Q: Which surface does this nanobody (VHH) cover on its target, a Sporulation initiation factor Spo0A C-terminal domain-containing protein from Bacillota?

Target: MIKETKKAIIMEITDVLRDIGMPAHVKGFYYVREAIHMVYHDASLLDHMMDGVYATIAERHQTSMQSVERVIRAAIEITWLRGNTEEIMRIFHNTIDGRKARPTNKEFIALLVDYLNIKHM

Starting nanobody, numbered sequentially: EVQLVESGGGVVQPGGSLRLSCAASGFTVSDAYMSWVRQAPGKGPEWVSRIWGKKGSTYYADSVKGRFTISRDNSKNTLYLQMNSLRPEDTALYYCARWRTRDTGPGSSSQGTLVTVSS

Predicted complex (target, then binder):
Amino acid sequence: MIKETKKAIIMEITDVLRDIGMPAHVKGFYYVREAIHMVYHDASLLDHMMDGVYATIAERHQTSMQSVERVIRAAIEITWLRGNTEEIMRIFHNTIDGRKARPTNKEFIALLVDYLNIKHM
Amino acid sequence: EVQLVESGGGVVQPGGSLRLSCAASGFTVSDAYMSWVRQAPGKGPEWVSRIWGKKGSTYYADSVKGRFTISRDNSKNTLYLQMNSLRPEDTALYYCARWRTRDTGPGSSSQGTLVTVSS
Repeated sequence: MIKETKKAIIMEITDVLRDIGMPAHVKGFYYVREAIHMVYHDASLLDHMMDGVYATIAERHQTSMQSVERVIRAAIEITWLRGNTEEIMRIFHNTIDGRKARPTNKEFIALLVDYLNIKHM
Repeated sequence: EVQLVESGGGVVQPGGSLRLSCAASGFTVSDAYMSWVRQAPGKGPEWVSRIWGKKGSTYYADSVKGRFTISRDNSKNTLYLQMNSLRPEDTALYYCARWRTRDTGPGSSSQGTLVTVSS
């Protein structure tokens, strides 16, 4: 089913994360994918990062909210350091200017949700 | 029915200013998670700015920080983008958009207003 099957949103998130160079062998890849999926379906969760997003992921994976936050942050840091800068620019249309700081977890998740919302308009 | 109607686009010289407006109906902007998005000719869409939730936290793309200001007037149910120090690379079709939430249902966007920055 190649042309008439709608791609599930989770698969699109996976493809974007791989395309920007986030390593798929670290837990942070899967945690941030879950976070993006949750926020895509309910933007109000952006006001509840700890007690909504990280708490839910932490319970699902039998870990702490603090560990979820740290593991997601590390995955984003690796992506900004060693990821696909050209693809990041293509997806987000941000010009890399050498002064751009790495996004926070919340900012990164919001950027991906924005991209998906715009694409599906 | 949710509607977003934008206005305020036009032609302006480099260094000029414009204010875009996005009038909303069918939902309340003061609770919403809203963004300005732009699309330059031949390019994909690019987020510009967002304003979120009751607190009204604001965020900007690096390319517009210090030059653009997002705001809302809750009494008029309207979102704004004040664009100062405009540059030719700001030329684009500008949209306002609302993100989905569990309570408000699917996201929606406006049709866009053209901003052209040229001498």

A: It covers two mostly helical stretches of the target, Tyr40 to Asp47 and Ala110 to Met121, plus the loop at His93. Binder Tyr33, Arg100 and Arg102 meet the first stretch, Trp47 and Arg50 meet the second, and Trp52 and Trp99 span both. All structures and effects here come from comparing predictions, not from measurement.

Q: What does p.Ser35His do to the binder?

A: Computed binding goes down sharply. Ser35 only grazes target Asp114, and with histidine there is no reliable model of the complex. The ring may be too bulky for this spot.

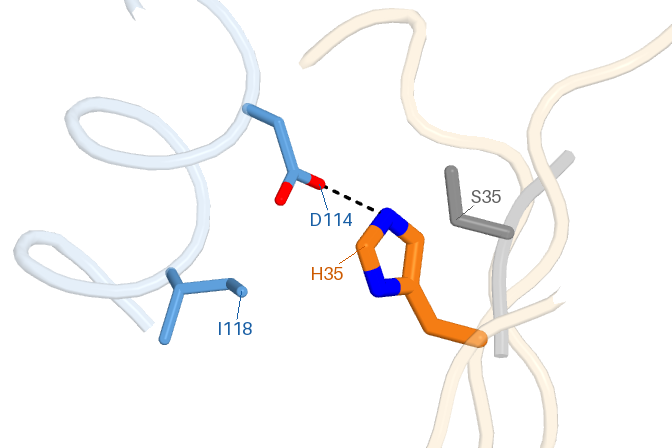
Binder p.Ser35His beside target Asp114 and Ile118, with the old side chain gray, the new one orange and target residues blue. Only one of the repeated predictions is pictured each time, with dashes for its possible hydrogen bonds; the description keeps to bonds found in a majority of the models.

Q: And p.Gly107Phe?

A: It is a predicted gain, and this design becomes the running best. Neither residue touches the target consistently, so the contacts leave the gain unexplained.

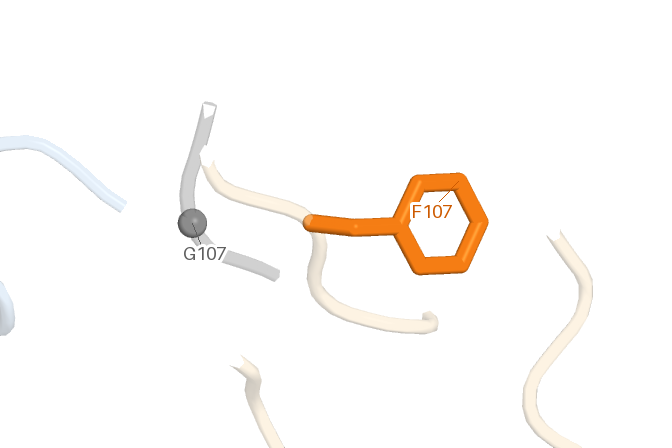
Binder p.Gly107Phe, with no target residue near enough to draw.

Q: With Phe107 in place, how does p.Tyr33His fare?

A: It ranks far worse. Tyr33 rests against target Ala43, Ser44 and Asp47 and hydrogen-bonds to the aspartate. The shorter histidine keeps only target Ala43 and Ser44. Binder Trp52 picks up a hydrogen bond to target Asp47, apparently too little to compensate in this setting.

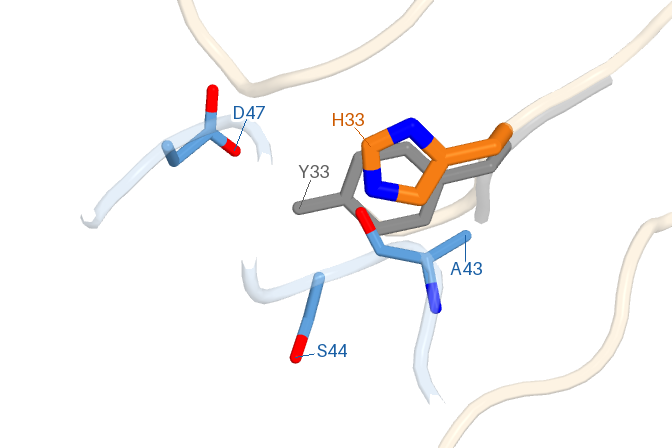
Binder p.Tyr33His with target Ala43, Ser44 and Asp47.

Q: What about p.Tyr33Ser?

A: That is a large predicted loss. Serine just brushes target Ala43, probably leaving the ring's space empty. New hydrogen bonds from binder Trp47, Arg50 and Trp52 do not rescue the design.

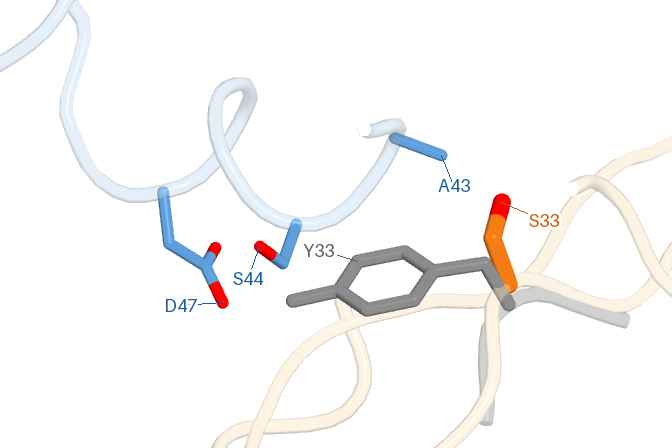
Binder p.Tyr33Ser with target Ala43, Ser44 and Asp47.

Q: How does p.Asp31Thr compare?

A: Computed binding is about the same, and the change is not kept. Neither side chain has a lasting contact with the target, which may be why removing the charge matters little.

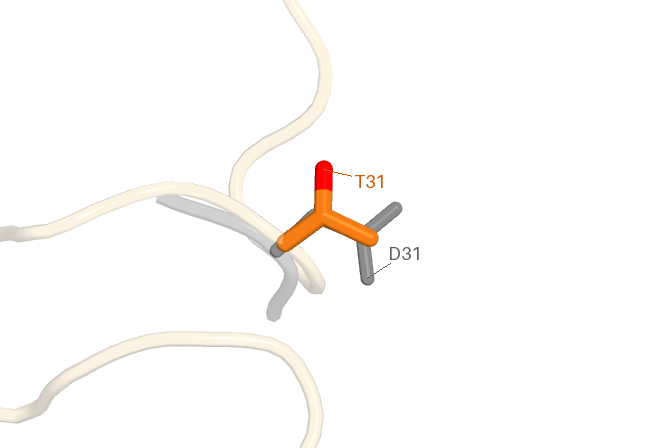
Binder p.Asp31Thr, with no target residue in drawing range.

Q: And p.Asp31Thr together with p.Asp103Glu and p.Phe107Leu?

A: The design ranks worse. Binder positions 31 and 103 stay out of steady contact, while Leu107 reaches target Asn117 and binder Asp62 meets target Asn94. These added contacts do not account for the drop.

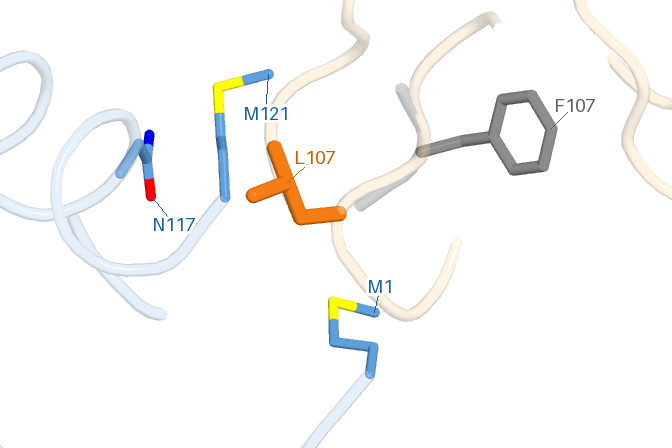
Binder p.Phe107Leu with target Met1, Asn117 and Met121.

Q: What comes of p.Trp52Met, p.Arg100Met and p.Thr101Tyr?

A: Together they are computed to be strongly unfavorable. In the running best, Trp52 lies against target Leu46, Lys106 and Ala110, while Arg100 leans on target His41 and shares a backbone hydrogen bond with target Ala43. Thr101 skims target His41 through Ser44. The new design cannot be placed with confidence, and no single change can be blamed.

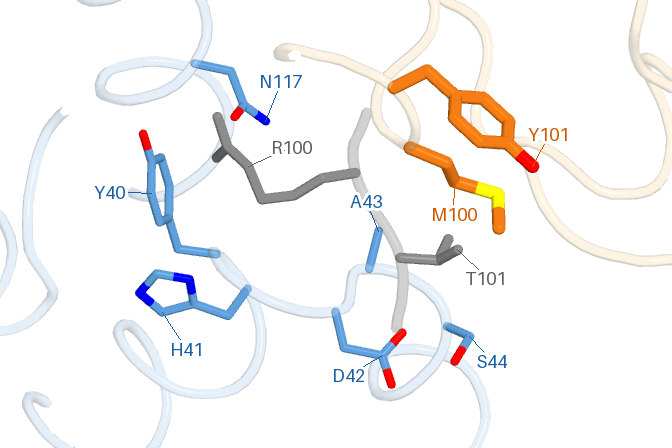
Binder p.Arg100Met and p.Thr101Tyr laid onto the earlier pose, near target Tyr40 through Ser44.

Q: What about p.Trp52Gln, p.Arg100Tyr and p.Arg102Tyr?

A: Computed binding goes far down. Besides Trp52 and Arg100, this replaces Arg102, which contacts target Asp42 and hydrogen-bonds to it through the binder's backbone. No trustworthy arrangement emerges, so the new contacts are unknown.

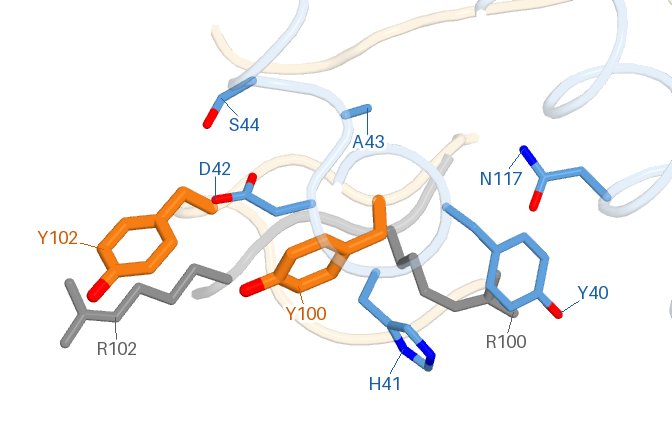
Binder p.Arg100Tyr and p.Arg102Tyr laid onto the earlier pose, near target Tyr40 through Ser44.

Q: How do p.Tyr33Met, p.Arg50Leu and p.Thr101Met do?

A: They bring a predicted loss. Met33 touches target Ala43, Ala110, Val113 and Asp114 but lacks tyrosine's hydrogen bond, and Met101 grazes the same residues as threonine. Leu50 still touches target Asp114 but, being uncharged, cannot form arginine's salt bridge. The missing polar bonds may outweigh new packing by binder Trp47 and Tyr59.

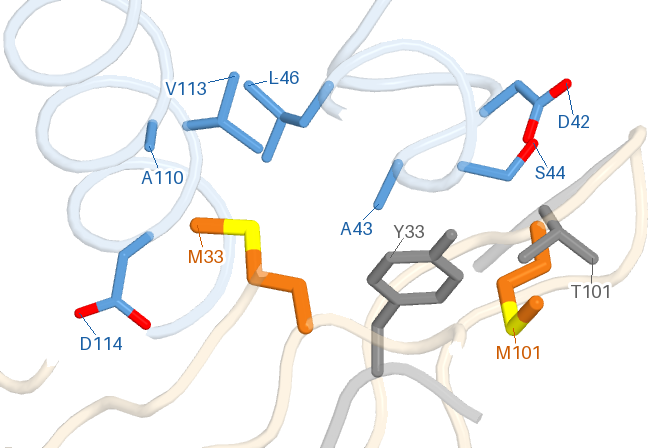
Binder p.Tyr33Met and p.Thr101Met with target residues including Ala43, Ala110 and Asp114.

Q: And p.Trp99Val, p.Arg100His and p.Ser108Thr?

A: This design ranks much worse. Trp99 spreads over target Ala43, Leu46, Val113 and Asp114, whereas valine reaches only the alanine. His100 preserves arginine's contacts, and position 108 has no steady ones either way. Packing on target Asp47 and Asp42 also disappears. Losing a broad ring from a largely hydrophobic patch is a plausible cause, though not an isolated one.

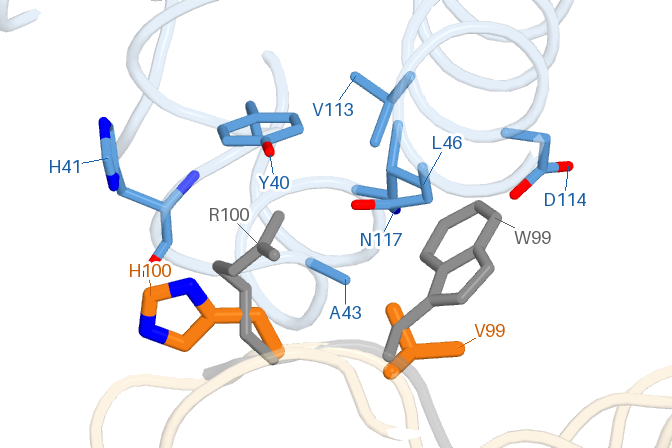
Binder p.Arg100His and p.Trp99Val with target residues including His41, Ala43, Leu46 and Val113.

Q: What does p.Trp52Val do alone?

A: Computed binding goes down. Valine gives up the contacts with target Leu46, Lys106 and Ala110, presumably because it is too short to reach them and nothing else makes up the difference.

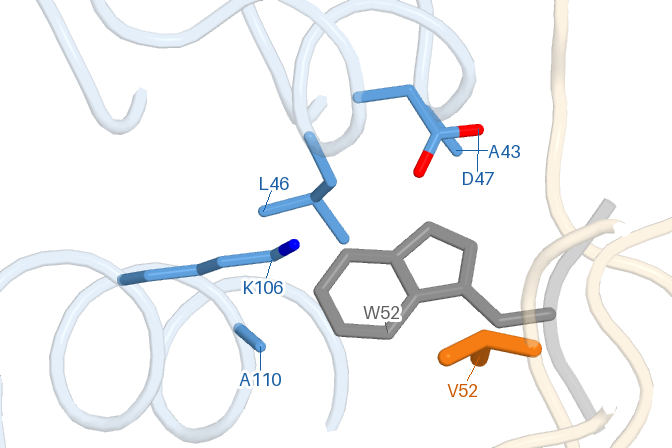
Binder p.Trp52Val with target residues including Leu46, Lys106 and Ala110.

Q: What follows from p.Tyr33Met, p.Trp99His and p.Arg100Lys?

A: A large predicted loss. All the replaced residues contact target Ala43, so the changes may disturb one shared patch. The modelled complex is too uncertain to show how.

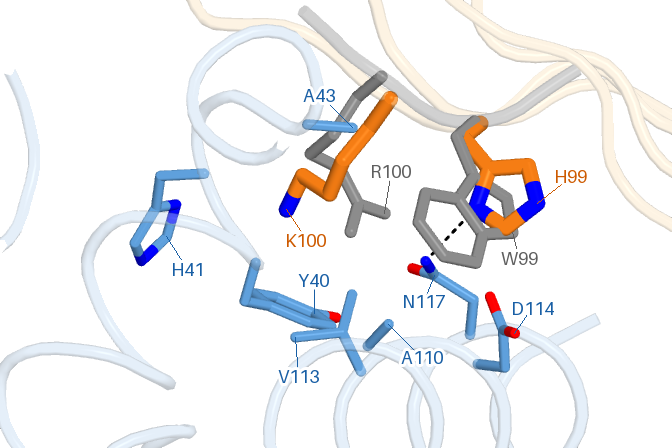
Binder p.Trp99His and p.Arg100Lys with target residues including His41, Ala43 and Asp114.

Q: And p.Arg100Glu by itself?

A: It is computed to be highly unfavorable. Glutamate loses hold of target His41 and Ala43, the nanobody shifts, and binder Arg50 loses its salt bridge to target Asp114. A negative charge may be unwelcome near target Asp42.

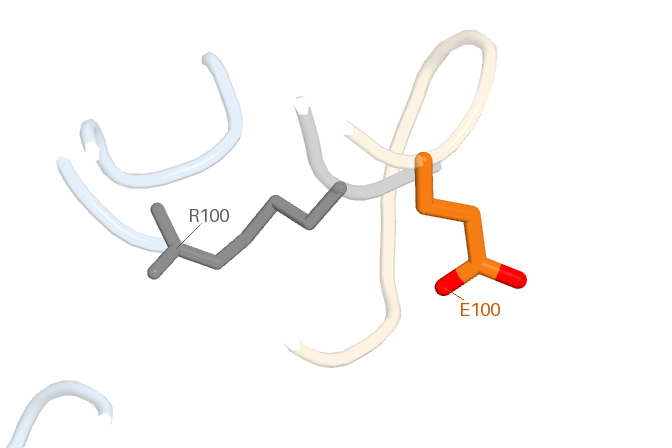
Binder p.Arg100Glu, with the old binder laid onto the new pose and no target residue near enough to draw.

Q: How about p.Tyr33His, p.Trp52Leu and p.Asp103Glu?

A: Computed binding goes up greatly, and all three join Phe107 in the running best. His33 sits against target Ala43 and Leu46, giving up target Ser44 and Asp47. Leu52 only brushes target Ala110, and Glu103 has no steady contact. Elsewhere, binder Ser35 and Trp47 gain hydrogen bonds to target Asp114, Trp47 meets target His93, and binder Pro45 leaves target Ile118.

Since histidine alone ranks far worse, its effect depends on its company. Smaller side chains at both 33 and 52 may let the nanobody settle around target Asp114, but the credit cannot be divided.

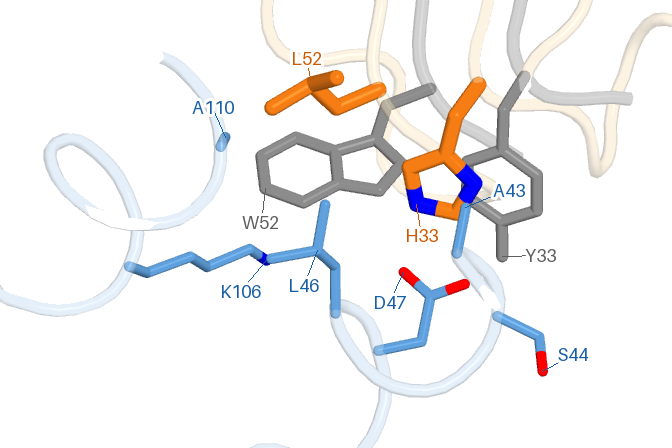
Binder p.Tyr33His and p.Trp52Leu with target residues including Ala43, Leu46, Asp47 and Ala110.

Q: On that design, what does p.Arg100Thr do?

A: It ranks far worse. Arg100 still holds target His41 and Ala43 in the running best, but threonine yields no dependable placement. A short, branched side chain may support this part of the loop poorly.

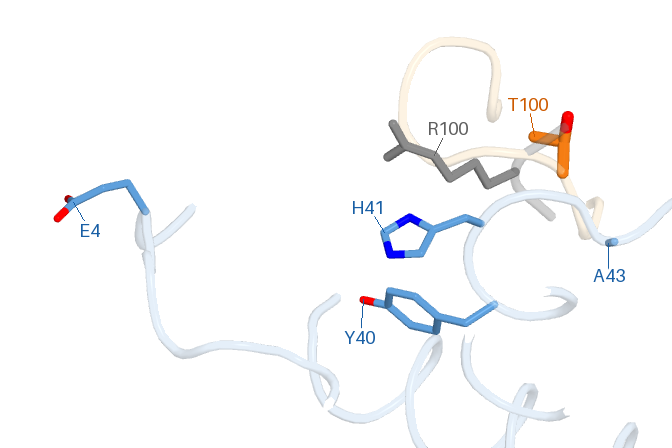
Binder p.Arg100Thr with target Glu4, Tyr40, His41 and Ala43.

Q: And p.Ser35Lys, p.Trp99Met and p.Phe107Tyr?

A: Computed binding goes down steeply. The changes replace the serine bonded to target Asp114, the tryptophan covering the hydrophobic patch, and the phenylalanine that now rests on target Asn117 and Met121. The new complex is too doubtful to separate their effects.

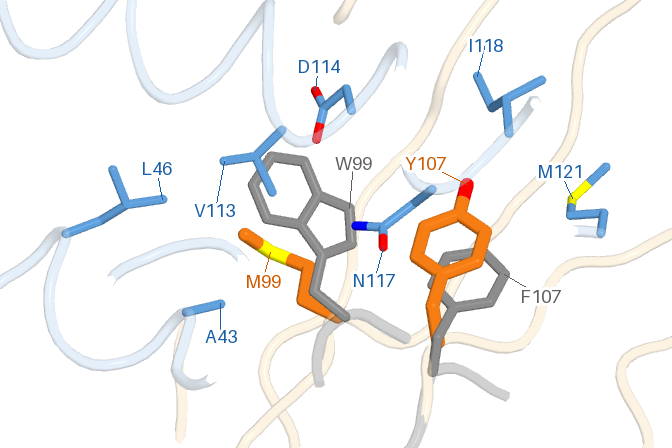
Binder p.Trp99Met and p.Phe107Tyr with target residues including Leu46, Asp114, Asn117 and Met121.

Q: What happens with p.His33Tyr, p.Arg100Lys and p.Phe107Ala?

A: The predicted loss is large. Tyr33 regains its hydrogen bond to target Asp47 and Lys100 keeps arginine's contacts, but Ala107 hardly reaches target Asn117 and Met121. Although some packing appears elsewhere, binder Val37 and Tyr95 lose target Met121, and binder Trp47 loses target Ile118. Looser coverage of this end of the helix may contribute.

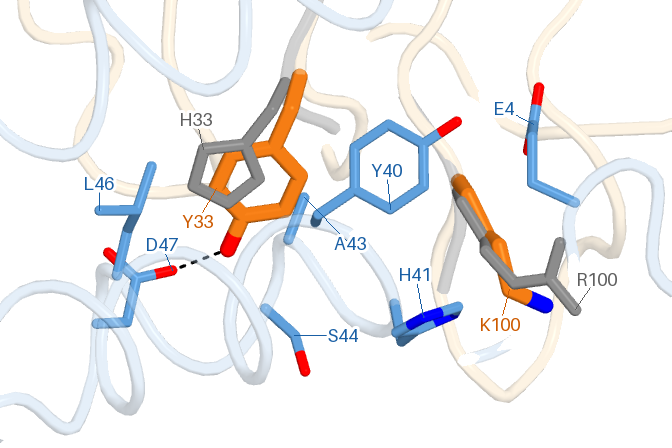
Binder p.His33Tyr and p.Arg100Lys with target residues including His41, Ala43 and Asp47.

Q: Which design is best overall?

A: The one carrying p.Tyr33His, p.Trp52Leu, p.Asp103Glu and p.Gly107Phe. It ranks far better than the start, and its interface is predicted with confidence.

Its sequence: EVQLVESGGGVVQPGGSLRLSCAASGFTVSDAHMSWVRQAPGKGPEWVSRILGKKGSTYYADSVKGRFTISRDNSKNTLYLQMNSLRPEDTALYYCARWRTRETGPFSSSQGTLVTVSS

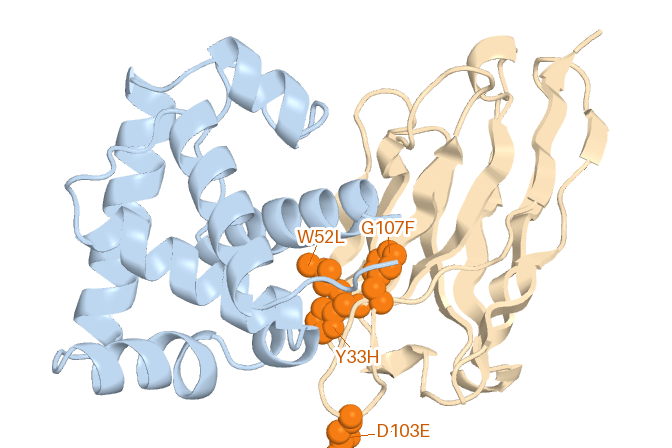
The final complex, with the target pale blue, the binder pale orange and side chains that differ from the start as orange spheres.

Q: What does this target want from a binder?

A: The predictions favor polar partners around target Asp114: a salt bridge from Arg50 and hydrogen bonds from Trp47 and a small Ser35. They favor a broad aromatic Trp99 over target Ala43, Leu46, Ala110 and Val113, with Arg100 and Arg102 holding target His41 to Ala43 through packing and backbone hydrogen bonds. In the best design, binder Phe107, Val37 and Tyr95 add hydrophobic cover for target Met121.

They argue against bulk at binder position 35 and against replacing Trp99 or Arg100, though Trp99 is only ever changed alongside other residues. Shrinking position 33 or 52 alone is also computed to be unfavorable, yet His33 and Leu52 together, with Glu103, rank best, so these positions are worth choosing jointly.